# Substitution by substitution: a minibinder for prefoldin subunit 3

The starting design is a helical minibinder of 72 residues, modelled against prefoldin subunit 3 from Hexamitinae.

Target sequence: MELTELIVPDNYNTRGIPRAVFFENVATFVANCGDVSHSILDLENKLAQYNLMFQSLDNQRNTLRNSLPSLHNTLESLEFVQEKGEDVIFYHQLVDGIYVKARINNNKKVGIFLGSNVMVDYTVEEAKNLIQENIRNVEKQIKDCELNLEFLKEQITIIEVSVSRVFNYDVQQRKLNQTKEK

Starting design: GLTMSERVLEAARAGVPPAEIAELIIEFIFEELEDGEADEEERAFWAAMLRILLGPEEIRRAAERVRRRRRR

Predicted complex (target, then binder):
């Protein structure tokens, strides 16, 4: 397997998260795992993996959600500058304690800090279009995270039900062994 | 030994940073390419985890670091 295959997501699953399999026959599943203890360990390890994926994606979603207010504030500031049509100085908070200072002159251009220490001059209209596109991209990424989080909830539920089924199977097998020993 | 799942979970419980967890996954991938014992489901889990933990460029850089270590 070449490593480049690890970089490209599956077109039918954006993150390639495996589906949890709902086994029809508990006894067969337990036999394949060896015994009840190994069966529970296998299921709990899968559950832990799904929960780790969930936590990571949830953190990503929250980071993306937290970036939206500043983008909306920047867009409002640009609309204000465009409406006034004059030289205007405004500030946009990039992070705590750091602000982007923009000046609109007769050419109606703004300097936008793009991150990674890059500053580029745009017209007000170009800056609005860039910010609007960034908002759309962030919203699209949030929706991708939300879809994968819902998928993970479904898989977690399947695994939790499977654990319960193996536990019930173990109880029934113990009752049968007690009856036979008499 | 330990499966990919067991290695990743132990590292996560110990508080290992995501970038180091990703290098463990990549190292396991190279081991599995040599032995070919991991099943398709296990490979799908580590691939999904790697894509969640790192971006494509970060994956490439991490893979190159692991490859250099293995050439020795």

The binder's third helix lays Phe45, Ala48, Met49 and Ile52 across a target surface formed by loop residues Ile17 and Pro18 and a helical stretch from Gln49 to Leu57. Nearby, binder Glu41 forms a salt bridge with target Lys46. The first helix meets target Ala48, Gln49 and Leu52, while the second and fourth touch the target's N-terminal segment.

None of these binders has been made or assayed, so all structures and binding effects are predictions. Each variant is built from, and compared with, the best design so far, called the baseline.

## Phenylalanine 45 to glutamine

Binder Phe45, in the third helix, rests against target Pro18, Gln49, Tyr50 and Met53. For the glutamine variant, predicted affinity falls sharply. No reliable bound arrangement emerges, but a polar amide probably replaces the ring's hydrophobic packing poorly. Phe45 stays.

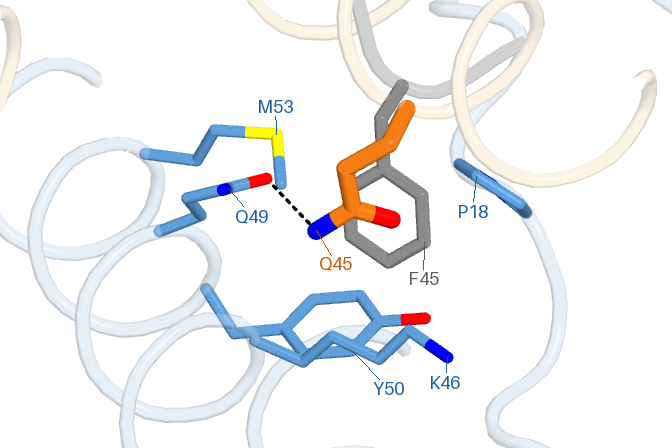
Phenylalanine 45 (gray) to glutamine (orange), with target Pro18, Lys46, Gln49, Tyr50 and Met53 in blue. These views use one predicted model apiece and draw its polar contacts as dashes; the text follows the consensus of the predictions, so the two can differ.

## Valine 8 to histidine and isoleucine 59 to valine

Val8, in the binder's first helix, grazes target Leu52, and Ile59, in its fourth, lies against target Ile7. Relative to the baseline, these substitutions weaken the modelled association and are dropped. The variant cannot be placed with confidence. Either the larger, more polar histidine or the shorter valine could disturb nonpolar packing.

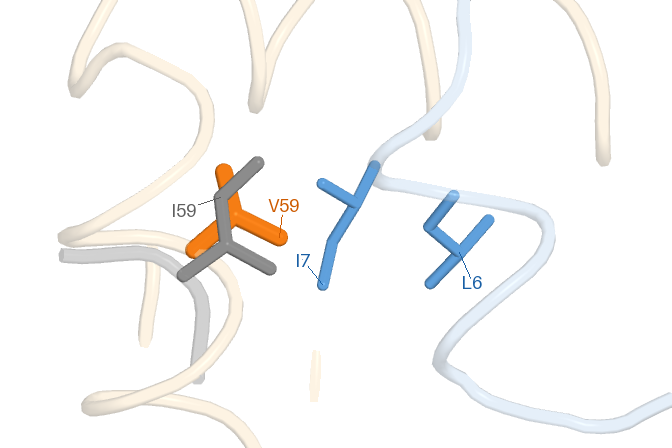
Isoleucine 59 to valine, overlaid on the baseline's pose, near target Leu6 and Ile7.

## Glutamate 6 to leucine

Binder Glu6, in the first helix, only brushes target Asn45. The leucine variant's predicted affinity is roughly maintained. Leu6 finds no lasting partner, which suggests that this position contributes little. The baseline stands.

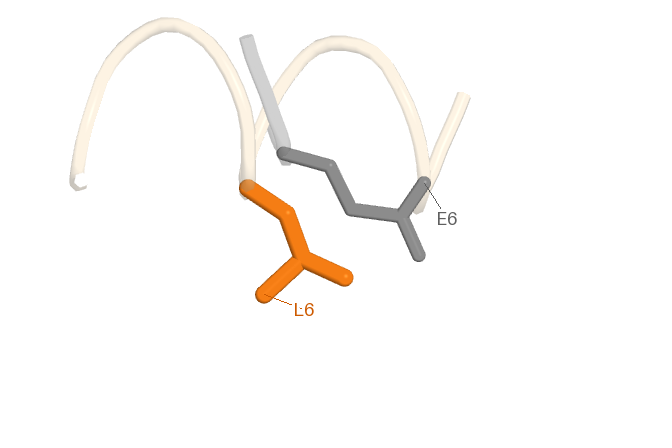
Glutamate 6 to leucine, with the earlier binder overlaid on the new pose and no target residue close enough to draw.

## Serine 5 to valine and methionine 49 to tyrosine

Binder Ser5, in the first helix, hydrogen-bonds to target Gln49, while Met49, in the third, contacts target Leu52 and Met53. Swap in valine and tyrosine, and the design ends up a much stronger predicted binder.

Val5 nestles against target Ala48 and Gln49. Tyr49 keeps methionine's partners and reaches target Ser56 with a hydrogen bond. The binder also shifts: its Trp46 now meets target Leu52, while its Leu9 and Ala12 lose their earlier contacts. Broader aromatic coverage of the target helix may explain the gain, though neither substitution can be credited alone. Both enter the baseline.

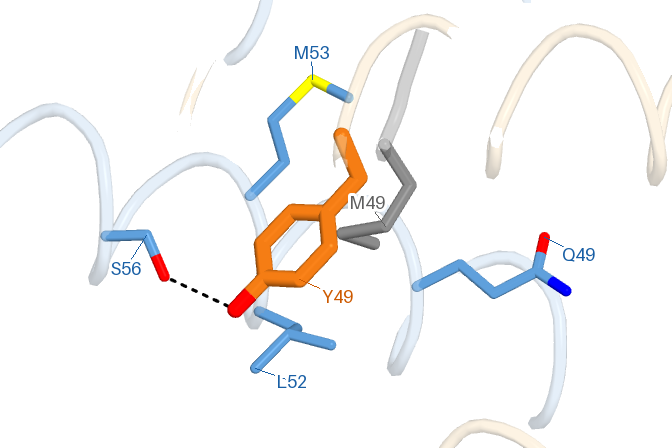
Methionine 49 to tyrosine, with target Gln49, Leu52, Met53 and Ser56.

## Phenylalanine 45 to leucine

Binder Phe45 now touches target Pro18, Gln49 and Met53. Here leucine is examined, and it enhances predicted binding.

Leu45 fits among target Pro18, Lys46, Gln49 and Tyr50. Binder Glu41 gains packing against target Lys46, and binder Asp39 forms a salt bridge with that lysine, although it also nears the like-charged target Asp42. The hydrogen bond from Tyr49 to target Ser56 is lost. Leucine plausibly fits better than the ring while retaining the hydrophobic character that glutamine lacks. It is carried forward.

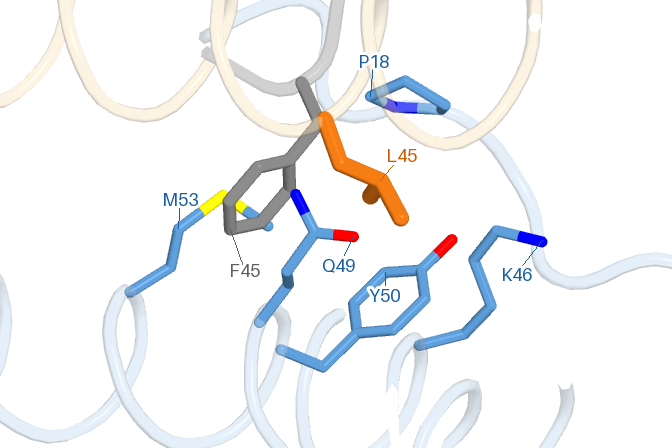
Phenylalanine 45 to leucine, with target Pro18, Lys46, Gln49, Tyr50 and Met53.

## Leucine 2 to valine

Leu2 sits in the binder's N-terminal loop, without a persistent target contact. With valine in place, the binder is predicted to roughly match the baseline. Val2 is equally unengaged, so shortening the side chain probably costs nothing at the interface. Leu2 stays.

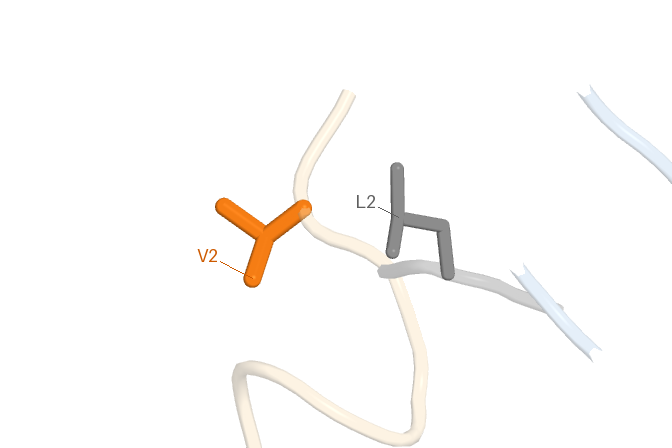
Leucine 2 to valine, with the earlier binder overlaid on the new pose and no target residue in range.

## Glutamate 41 to glutamine and arginine 60 to leucine

Binder Glu41, in the third helix, touches target Val21 and pairs with target Lys46. Arg60, in the fourth helix, has no stable partner on the target. For this variant, computed affinity stays about level.

Gln41 loses the salt bridge but still leans on the lysine and hydrogen-bonds to the backbone of target Arg19, which may compensate. Leu60 remains unengaged. Neither substitution is kept.

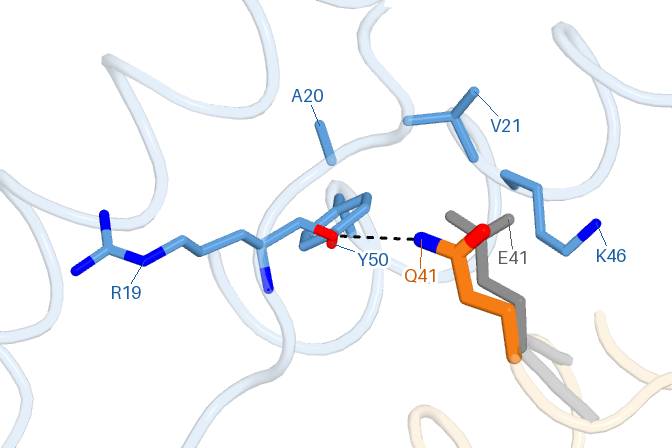
Glutamate 41 to glutamine, with target Arg19, Ala20, Val21, Lys46 and Tyr50.

## Arginine 60 to glutamate

This substitution reverses the charge of binder Arg60, which has no regular hold on the target. It does not appreciably alter the predicted association. Glutamate finds no partner either, consistent with a position where charge matters little to binding. Arg60 stays.

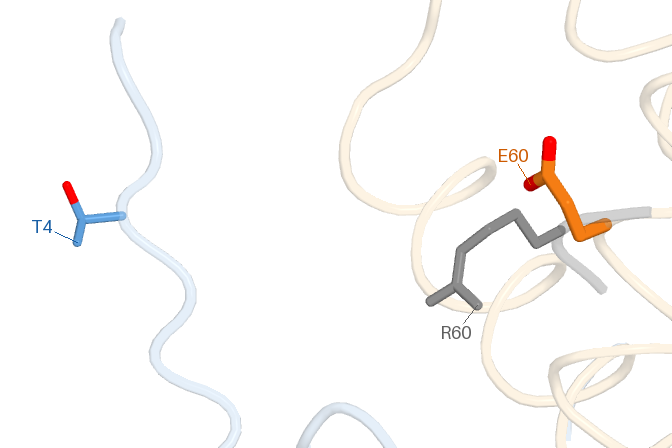
Arginine 60 to glutamate, with target Thr4.

## Leucine 9 to valine and arginine 61 to alanine

Binder Leu9, in the first helix, now rests on target Leu52, while Arg61, in the fourth, makes no sustained target contact. The variant's predicted affinity increases, and it becomes the baseline.

Val9 still touches target Leu52, and Ala61 stays free. Binder Val5 trades target Ala48 for Asn45, and binder Asp39 loses its salt bridge. These contacts do not explain the gain or show which substitution causes it.

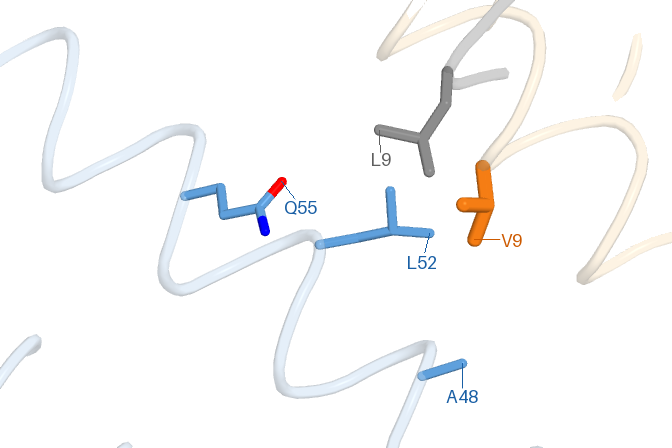
Leucine 9 to valine, with target Ala48, Leu52 and Gln55.

## Isoleucine 29 to leucine and alanine 44 to arginine

Binder Ile29, in the second helix, no longer contacts the target consistently, and Ala44, in the third, skims target Pro18. Swap in leucine and arginine, and the design is expected to bind much like the baseline. Leu29 adds no contact and Arg44 only grazes target Ile7 and Pro18, so its extra length apparently buys little. Neither is adopted.

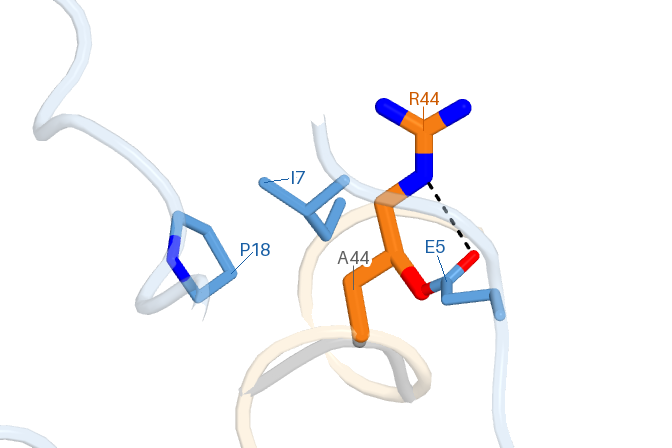
Alanine 44 to arginine, with target Glu5, Ile7 and Pro18.

## Alanine 44 to arginine and leucine 45 to glutamine

Binder Ala44 lies at the edge of target Pro18, while Leu45 sits among target Pro18, Lys46, Gln49 and Tyr50. Here arginine and glutamine are examined together. They diminish predicted binding and are discarded.

Gln45 hydrogen-bonds to target Gln49 and Tyr50 but loses the packing against Lys46, and the backbone of binder Glu42 loses its hydrogen bond to target Gln49. Arg44 remains peripheral and is tolerated in the previous variant, so glutamine is the likelier cause. Its hydrogen bonds may not repay the cost of stripping water from an amide.

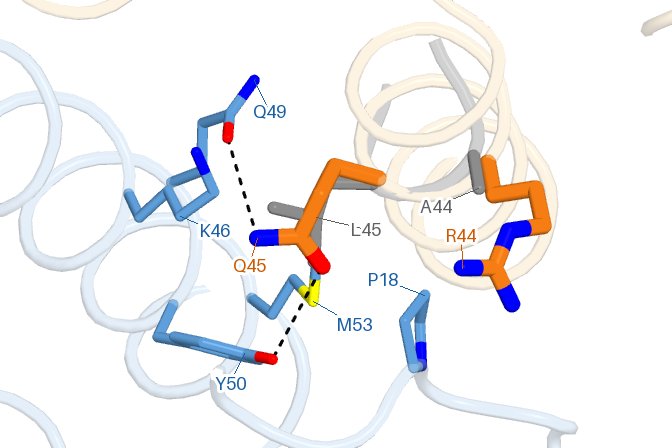
Leucine 45 to glutamine and alanine 44 to arginine, with target Pro18, Lys46, Gln49, Tyr50 and Met53.

## Alanine 38 to leucine and leucine 45 to glutamine

Ala38 lies in a binder loop without lasting target contact, and binder Leu45 spans target Pro18 and the adjacent helix. With both substitutions in place, the binder is predicted to underperform the baseline by a wide margin.

Leu38 gains no partner. Gln45 hydrogen-bonds to target Tyr50 but again gives up target Lys46. Binder Glu42 loses its backbone hydrogen bond, and binder Trp46 leaves target Leu52. Polarity at position 45 probably hurts, though Leu38 may contribute indirectly. The baseline stands.

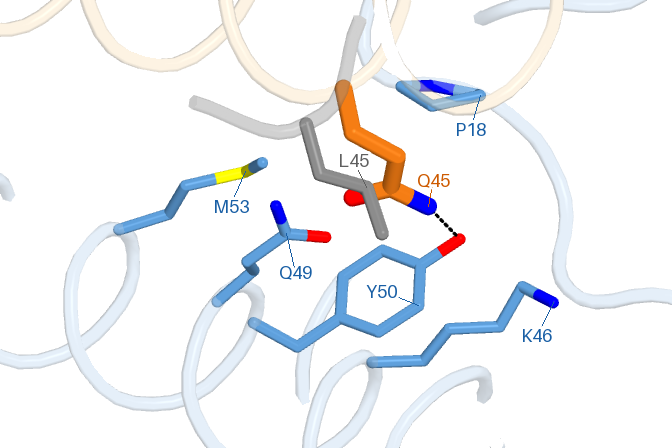
Leucine 45 to glutamine, with target Pro18, Lys46, Gln49, Tyr50 and Met53.

## Leucine 33 to glutamate and alanine 47 to glycine

Neither Leu33, in the binder's second helix, nor Ala47, in its third, steadily touches the target in the baseline. For this variant, predicted affinity stays essentially level. The new residues also remain outside the interface, which probably explains the tolerance. Neither is retained.

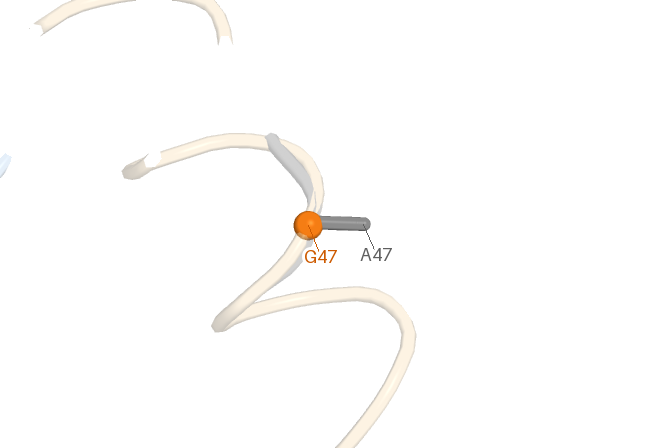
Alanine 47 to glycine, with no target residue near enough to show.

## Glutamate 41 to aspartate and leucine 45 to glutamine

Binder Glu41 and Leu45 both press against target Lys46, with the glutamate supplying a salt bridge. Relative to the baseline, the substitutions weaken the computed association and are set aside.

The shorter Asp41 hardly reaches the lysine. Gln45 keeps target Pro18, Gln49 and Tyr50 but loses Lys46, and binder Glu42 again loses its backbone hydrogen bond. The recurring pattern points to glutamine, although the broken salt bridge may share the blame.

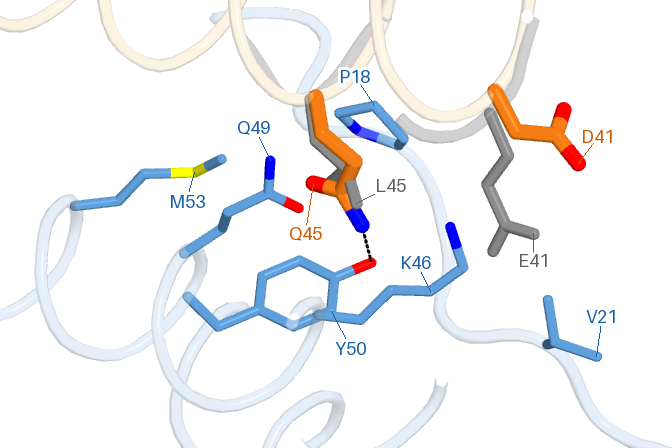
Leucine 45 to glutamine and glutamate 41 to aspartate, with target Pro18, Val21, Lys46, Gln49, Tyr50 and Met53.

## Alanine 44 to glutamate and isoleucine 52 to phenylalanine

In the binder's third helix, Ala44 lightly touches target Pro18, while Ile52 contacts target Met53 and Leu57 and hydrogen-bonds through its backbone to target Gln60. The variant's predicted affinity decreases greatly.

Glu44 stays marginal. The binder shifts, and Phe52 meets target Ile17 and Met53 while losing Leu57 and Gln60. The ring may be too bulky for isoleucine's niche, but its effect cannot be separated from glutamate's. Both are dropped.

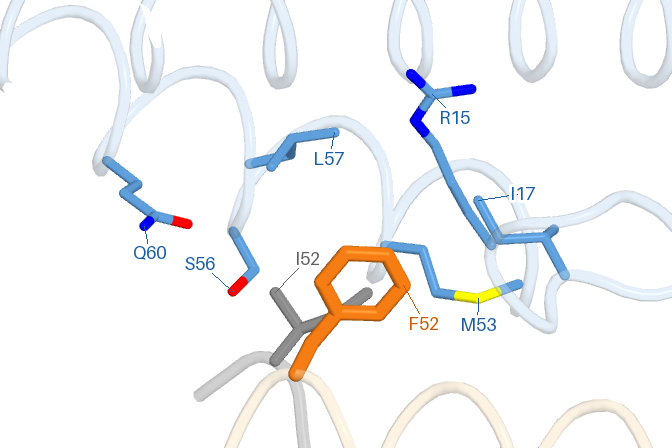
Isoleucine 52 to phenylalanine, with target Arg15, Ile17, Met53, Ser56, Leu57 and Gln60.

## The resulting design

The best design carries serine 5 to valine, leucine 9 to valine, phenylalanine 45 to leucine, methionine 49 to tyrosine and arginine 61 to alanine. Its interface is confidently modelled, and it is predicted to bind far better than the start.

Final sequence: GLTMVERVVEAARAGVPPAEIAELIIEFIFEELEDGEADEEERALWAAYLRILLGPEEIRAAAERVRRRRRR

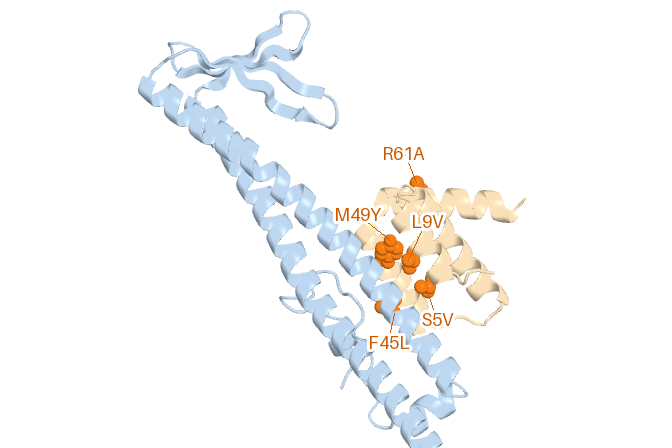
The final complex, with the target pale blue, the binder pale orange and the substituted side chains as orange spheres.

## What this target wants from a binder

The predictions favor a mostly hydrophobic face on the binder's third helix. Position 45 gives the clearest evidence: leucine suits the site between target Pro18 and Tyr50 better than phenylalanine does. Aromatic Trp46 and Tyr49 cover the area around target Leu52 and Met53, and branched Ile52 extends the packing to target Leu57. Compact valines at binder positions 5, 8 and 9 support this face, although none is tested alone. At the rim, binder position 41 seems to accept glutamate or glutamine, both long enough to reach target Lys46.

The predictions disfavor glutamine at binder position 45, even when it adds hydrogen bonds. Paired substitutions also cast doubt on Phe52, His8, Val59 and Asp41 in the binder. Changes at peripheral binder positions such as 2, 6 and 60 offer little predicted gain.